# Notes on a nanobody against a gluconate 2-dehydrogenase subunit

A phenylalanine on a target loop marks this site, alongside helices that carry both nonpolar and acidic side chains. The target is a gluconate 2-dehydrogenase subunit 3 family protein from Pseudomonadota, and the binder is a 118-residue nanobody.

Target: MSNEPLTALECSVLDRLADTLIPPARDAICASQAGVSGPLLVQAETYAPDLPGRLRAVVSEATGIEPAAALTALKLRDSAAYDAFCETIAAIYFLSPQVRATIGFAGREPKPARVEVSDLEDLLMPVLEAGFAPRAV

Starting binder: QVQLVESGGGLVQAGGSLRLSCVVSGSVSNITFMGWYRQAPGKQRELVAAIINFGGTYYVDSVKGRFTISKDNAKKTVYLQMNSLKPEDTADYFCNLRSISLGLEAVWGQGTQVTVSS

Predicted complex (target, then binder):
Amino acid sequence: MSNEPLTALECSVLDRLADTLIPPARDAICASQAGVSGPLLVQAETYAPDLPGRLRAVVSEATGIEPAAALTALKLRDSAAYDAFCETIAAIYFLSPQVRATIGFAGREPKPARVEVSDLEDLLMPVLEAGFAPRAV
Amino acid sequence: QVQLVESGGGLVQAGGSLRLSCVVSGSVSNITFMGWYRQAPGKQRELVAAIINFGGTYYVDSVKGRFTISKDNAKKTVYLQMNSLKPEDTADYFCNLRSISLGLEAVWGQGTQVTVSS
Repeated sequence: MSNEPLTALECSVLDRLADTLIPPARDAICASQAGVSGPLLVQAETYAPDLPGRLRAVVSEATGIEPAAALTALKLRDSAAYDAFCETIAAIYFLSPQVRATIGFAGREPKPARVEVSDLEDLLMPVLEAGFAPRAV
Repeated sequence: QVQLVESGGGLVQAGGSLRLSCVVSGSVSNITFMGWYRQAPGKQRELVAAIINFGGTYYVDSVKGRFTISKDNAKKTVYLQMNSLKPEDTADYFCNLRSISLGLEAVWGQGTQVTVSS
């Protein structure tokens, strides 16, 4: 149900949060320029169909709040959710061909090498926890 | 502050196997990329294998089916299992990570030499 596409406002909030985590650098684009709320999110949904709803949960609590303050509050309130959000944003970011070229991929996009469910487990596991909320459901 | 230490390199005959280890020490969180690169004499450093949490695993074509990257989160260690080694795999192998807590800037180890004799 809550897996409908993000609204333009939700994408704007998501992009501001993501750009706080992955700001522009000398030879690296920021998260929003890579398309984390746009084409890369659509691509990521093929691996995690409930991804829009999970992102919306963070976005809704951050709406109207300065992005760095919202991320700090999330980390203090729920460090596991913060870690999962960070990993999710970075995973989407690394789907970008431009980002991949920067880190030296040989001109090909990474492919999931495993069955879909197991690959999603790997994508969403925080450093401190074995389980991710969607698997528990 | 974050350090990567590789081990497990050495001399091996063609067809043999080696397992490289990369131990992460220091304070780092939200690791989102862990990779193995190699650099042969006179060549540019190339990405060999990587774990990208969302996109799964990546292997350069020349090692597919022979090399396997894996991690052990409890030990903060990344492995590269290298089977069916060929002389052209001879290189200095470097482990690399990127994390949100470090702004996705690369952290490199000092490398471990792999030499495959024919």

All structures and binding changes here are computed, with none measured at the bench. Numbering is sequential along each chain and follows no antibody scheme. Each round is compared with the parent sequence, the best design so far.

## Round 1: N53P

Binder Asn53, in CDR2, only grazes target Glu87 and Ala91. The predicted effect of N53P is favorable for binding. The pose shifts, and proline rests against target Ala91 and Phe94, while binder Phe54, Ile100 and Leu104 gain contacts. A compact nonpolar ring probably suits this patch better than an amide. N53P is carried forward.

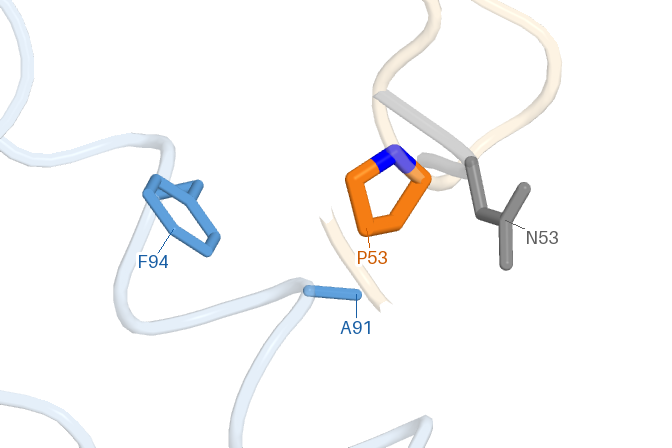
N53P by target Ala91 and Phe94, with the old binder overlaid on the new pose (old side chain gray, new orange, target blue). Here and below, any dashes link polar atoms that lie close in one sampled model; the text goes by what most predictions agree on, which may be fewer bonds.

## Round 2: I52R and F54L

In CDR2, Ile52 touches target Phe105, and Phe54 meets target Ala44, Tyr47, Ala91, Ile92 and Leu95. If both replacements are introduced, the computed verdict is severe impairment. No reliable pose emerges. A charge beside nonpolar surface or the loss of the ring could be responsible.

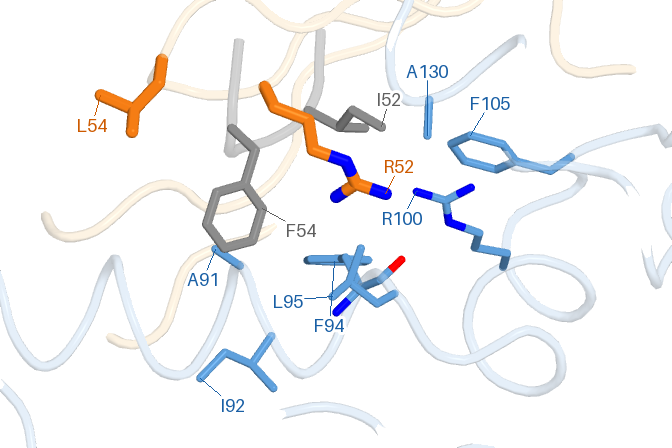
I52R and F54L laid onto the earlier pose, near target Ala91, Ile92, Leu95 and Phe105.

## Round 3: T32I

CDR1 Thr32 lies against target Ala90. All told, the T32I variant is predicted to bind more strongly. In a different pose, isoleucine keeps that contact and adds target Phe94, suggesting that hydrocarbon fits here better than a hydroxyl. T32I joins the parent sequence.

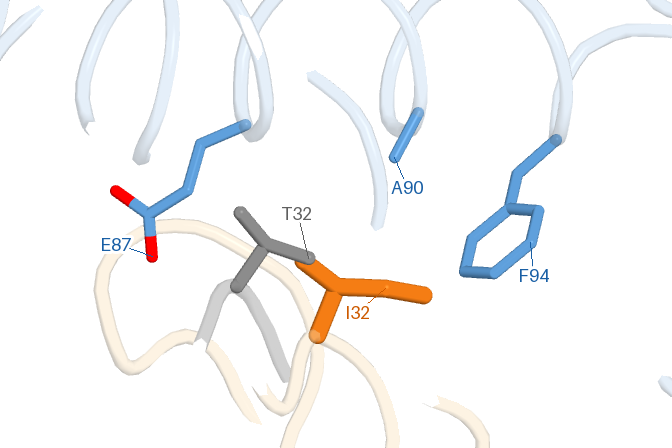
T32I with target Glu87, Ala90 and Phe94.

## Round 4: F33N

CDR1 Phe33 sits among target Phe94, Ile103 and Phe105. Once F33N is introduced, the nanobody is expected to become a far weaker binder. Its placement is uncertain, but a small polar amide is presumably a poor partner for this hydrophobic cluster.

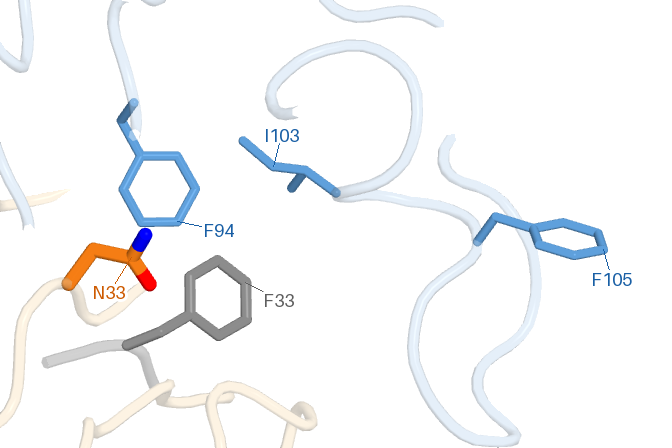
F33N with target Phe94, Ile103 and Phe105.

## Round 5: G103V

CDR3 Gly103 brushes target Leu21, Ile22 and Pro23. Modelled affinity after G103V is sharply reduced. Valine finds no stable contact, the pose moves, and binder Phe54 loses its backbone hydrogen bond to target Glu87. The loop may need glycine's small size or backbone freedom.

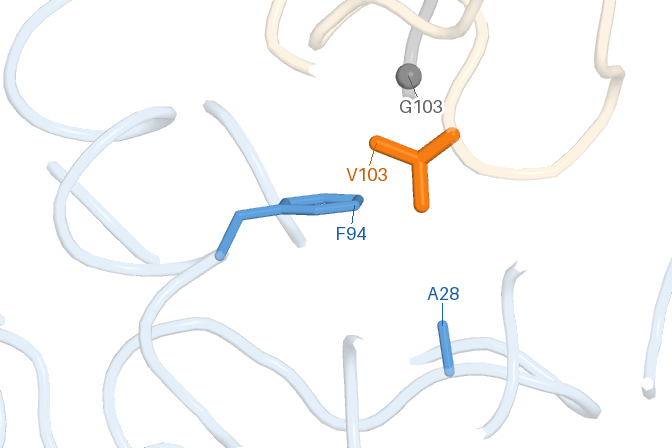
G103V with target Ala28 and Phe94, the old binder overlaid on the new pose.

## Round 6: P53N and S99A

Binder Pro53 covers target Ala90, Ala91 and Phe94, while CDR3 Ser99 has no consistent partner. The pair's predicted effect is unfavorable for binding. Neither new residue holds a target contact, and the hydrogen bond to target Glu87 disappears. Losing proline is a plausible cause, given round 1, although S99A may contribute.

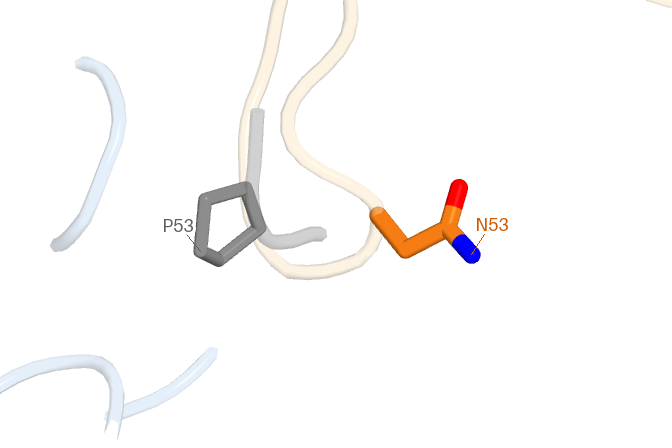
P53N, the old binder overlaid on the new pose, with no target residue near enough to draw.

## Round 7: Y58M

CDR2 Tyr58 leans on target Phe105 and hydrogen-bonds to the backbone of target Ala106. With Y58M, the computed verdict is impaired binding. Methionine only skims target Leu120 and Leu123 in a shifted pose, and binder Phe33, Leu47 and Ile52 all lose target Phe105. Tyrosine probably anchors that loop, and a new salt bridge from binder Arg98 to target Asp27 does not appear to compensate.

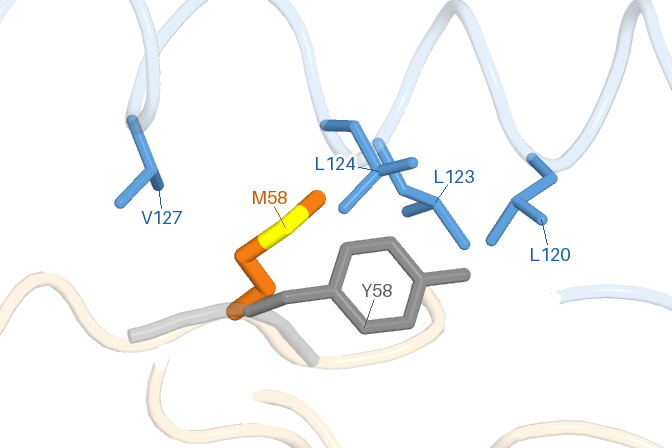
Y58M near target Leu120 and Leu123, the old binder overlaid on the new pose.

## Round 8: N30G and P53L

CDR1 Asn30 hydrogen-bonds to target Asp83, and binder Pro53 contacts target Ala90, Ala91 and Phe94. Overall, this variant is predicted to bind far more weakly. No dependable pose results. Glycine removes the amide and leucine removes proline's backbone constraint, and either could matter.

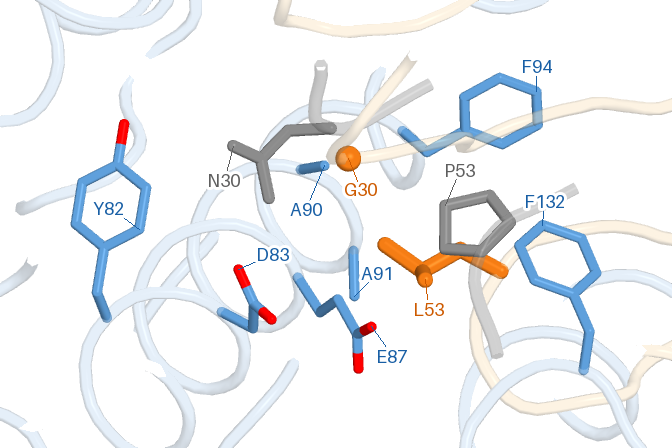
N30G and P53L with target Asp83, Ala90, Ala91 and Phe94.

## Round 9: I100L

CDR3 Ile100 touches target Leu21 and Cys86. With I100L in place, the modelled nanobody becomes a weaker binder. Leucine trades target Leu21 for Ile22 as the pose shifts, and binder Glu105 leaves target Ala25. Since the two side chains are isomers, branching seems to matter.

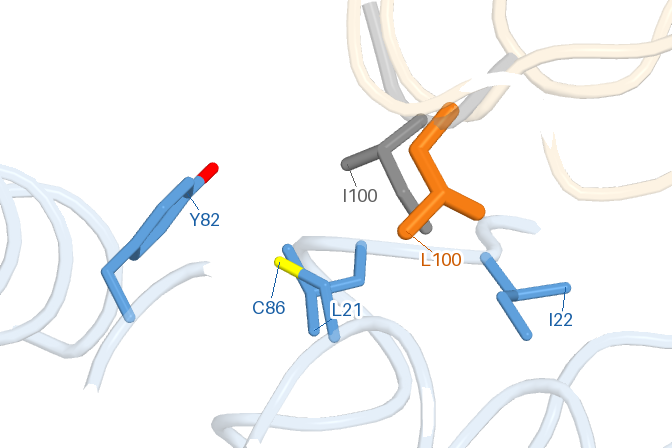
I100L with target Leu21, Ile22, Tyr82 and Cys86.

## Round 10: F33Y

This replacement adds a hydroxyl to binder Phe33, which faces target Phe94, Ile103 and Phe105. Predicted affinity after F33Y is greatly reduced. Tyrosine keeps the same partners, so the contacts do not explain the drop. Burying an unpaired polar group is one possibility.

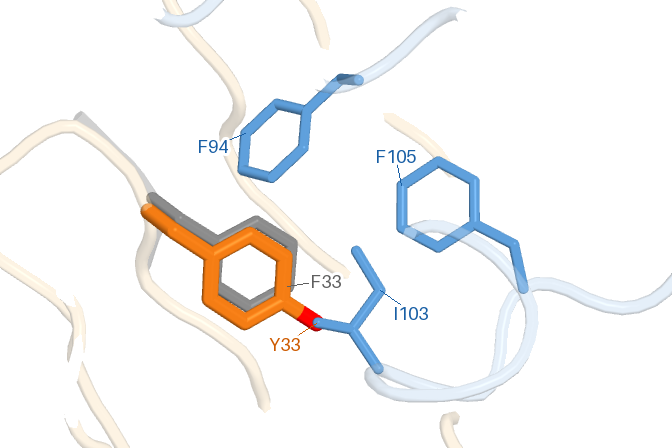
F33Y with target Phe94, Ile103 and Phe105.

## Round 11: N30I

Binder Asn30 offers a hydrogen bond to target Asp83. The computed effect of N30I is strongly unfavorable for binding. Isoleucine touches target Asp83 and Cys86 without that bond, and the shifted pose also loses the one to target Glu87. The carboxylate likely needs a donor that hydrocarbon cannot supply.

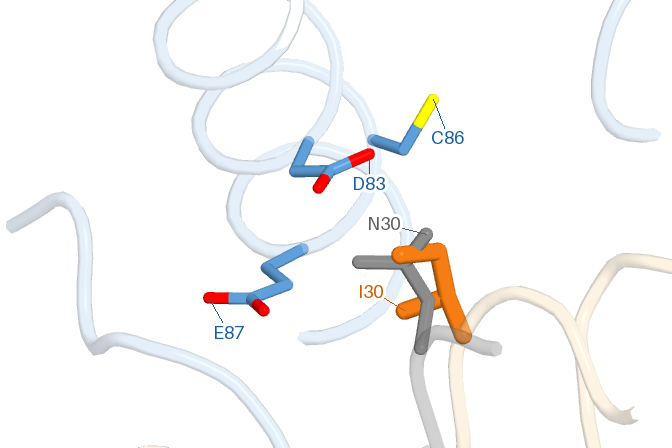
N30I with target Asp83, Cys86 and Glu87, the old binder overlaid on the new pose.

## Round 12: I100W

Binder Ile100 rests on target Leu21 and Cys86. If I100W is introduced, the expected verdict is a large impairment of binding. Tryptophan retains both partners and adds target Glu87, but the binder sits differently. The bulky ring may displace the surrounding interface.

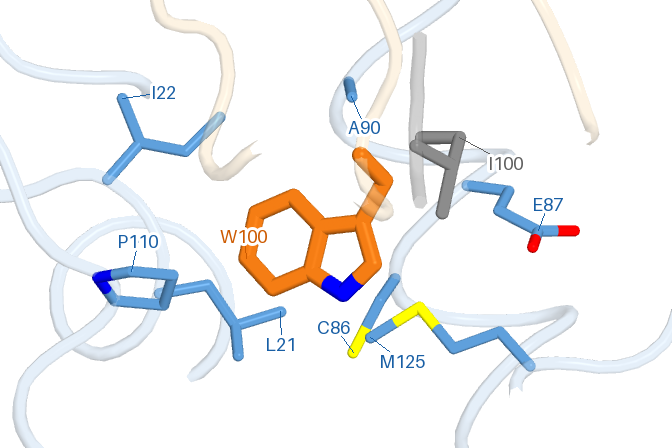
I100W near target Leu21, Cys86 and Glu87, the old binder overlaid on the new pose.

## Round 13: N30S and I32L

In CDR1, Asn30 bonds to target Asp83, and Ile32 meets target Ala90 and Phe94. Taken together, the replacements give much weaker predicted binding. The variant cannot be placed with confidence. Serine may be too short or leucine unsuitably branched, but neither is tested alone.

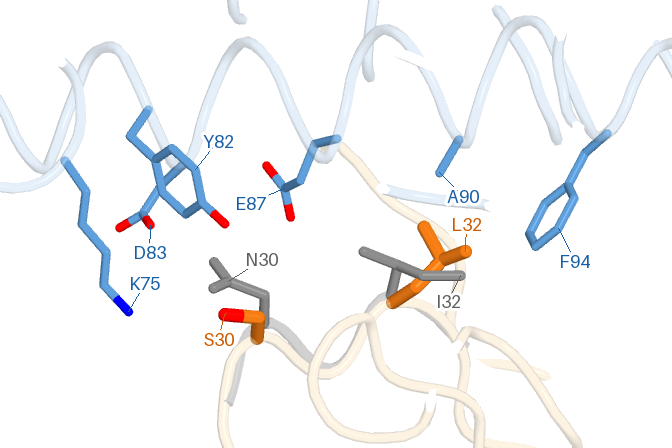
N30S and I32L laid onto the earlier pose, near target Asp83, Ala90 and Phe94.

## Round 14: F54W and L104V

Binder Phe54 now touches target Glu87, Thr88 and Val127, with a backbone hydrogen bond to Glu87. CDR3 Leu104 meets target Ile22 and Tyr93. Once both replacements are made, the nanobody is predicted to become a tighter binder.

In a shifted pose, tryptophan keeps the bond and spans target Ala48, Leu51, Glu87, Thr88 and Ala91, while valine retains only target Ile22. Binder Asn30 and Arg98 also gain packing against target Cys86 and Ile103, respectively. The broader ring may help, though its share cannot be separated from valine's. Both enter the parent sequence.

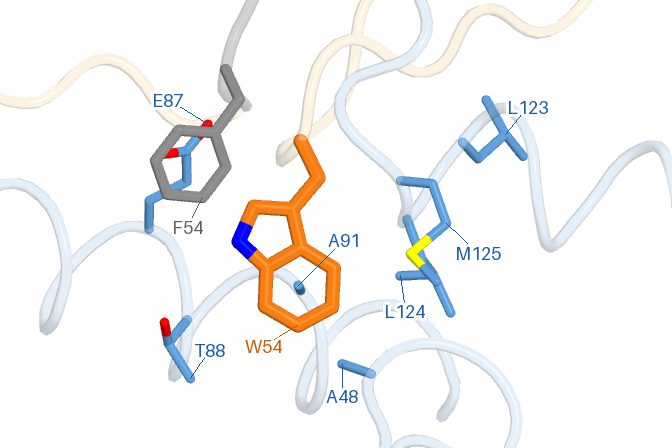
F54W near target Ala48, Glu87, Thr88 and Ala91.

## Round 15: F33L

Binder Phe33 still contacts target Phe94, Ile103 and Phe105. Computed affinity after F33L is essentially unchanged. Leucine keeps only target Ile103, and the shifted pose brings binder Ile52 onto target Phe94, perhaps compensating, while binder Glu105 nears the like-charged target Asp27. Set against asparagine and tyrosine, tried in an earlier parent sequence, this suggests that being nonpolar matters more than being aromatic. Phe33 stays.

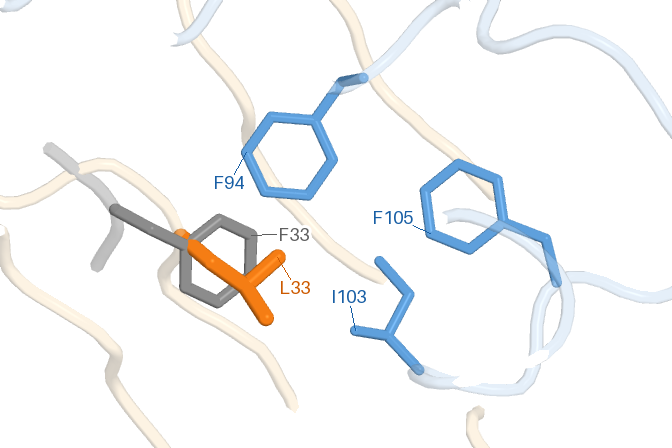
F33L with target Phe94, Ile103 and Phe105.

## Final design and target preferences

The best design carries T32I, N53P, F54W and L104V. It has a confidently modelled interface and far better predicted binding than the start.

Final binder: QVQLVESGGGLVQAGGSLRLSCVVSGSVSNIIFMGWYRQAPGKQRELVAAIIPWGGTYYVDSVKGRFTISKDNAKKTVYLQMNSLKPEDTADYFCNLRSISLGVEAVWGQGTQVTVSS

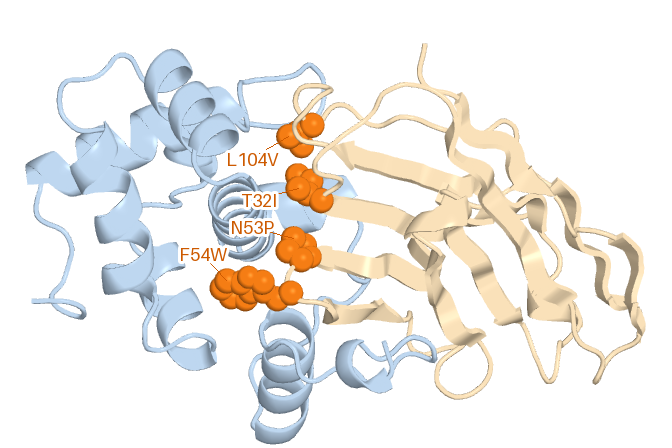
The final complex, target pale blue and binder pale orange, with side chains that differ from the start as orange spheres.

The predictions favor a nonpolar core, with binder Ile32 and Pro53 against target Ala90 and Phe94, and phenylalanine or leucine at binder position 33 beside target Ile103. Binder Trp54 is favored together with Val104. In CDR3, isoleucine suits position 100 and glycine position 103.

Around that core, they favor hydrogen bonds from binder Asn30 to target Asp83 and from binder Tyr58 to the backbone of target Ala106, with binder Leu47, Ile52 and Tyr58 gathered on target Phe105. They disfavor polar groups at binder position 33, leucine or tryptophan at 100, valine at 103, and giving up the donors at 30 and 58.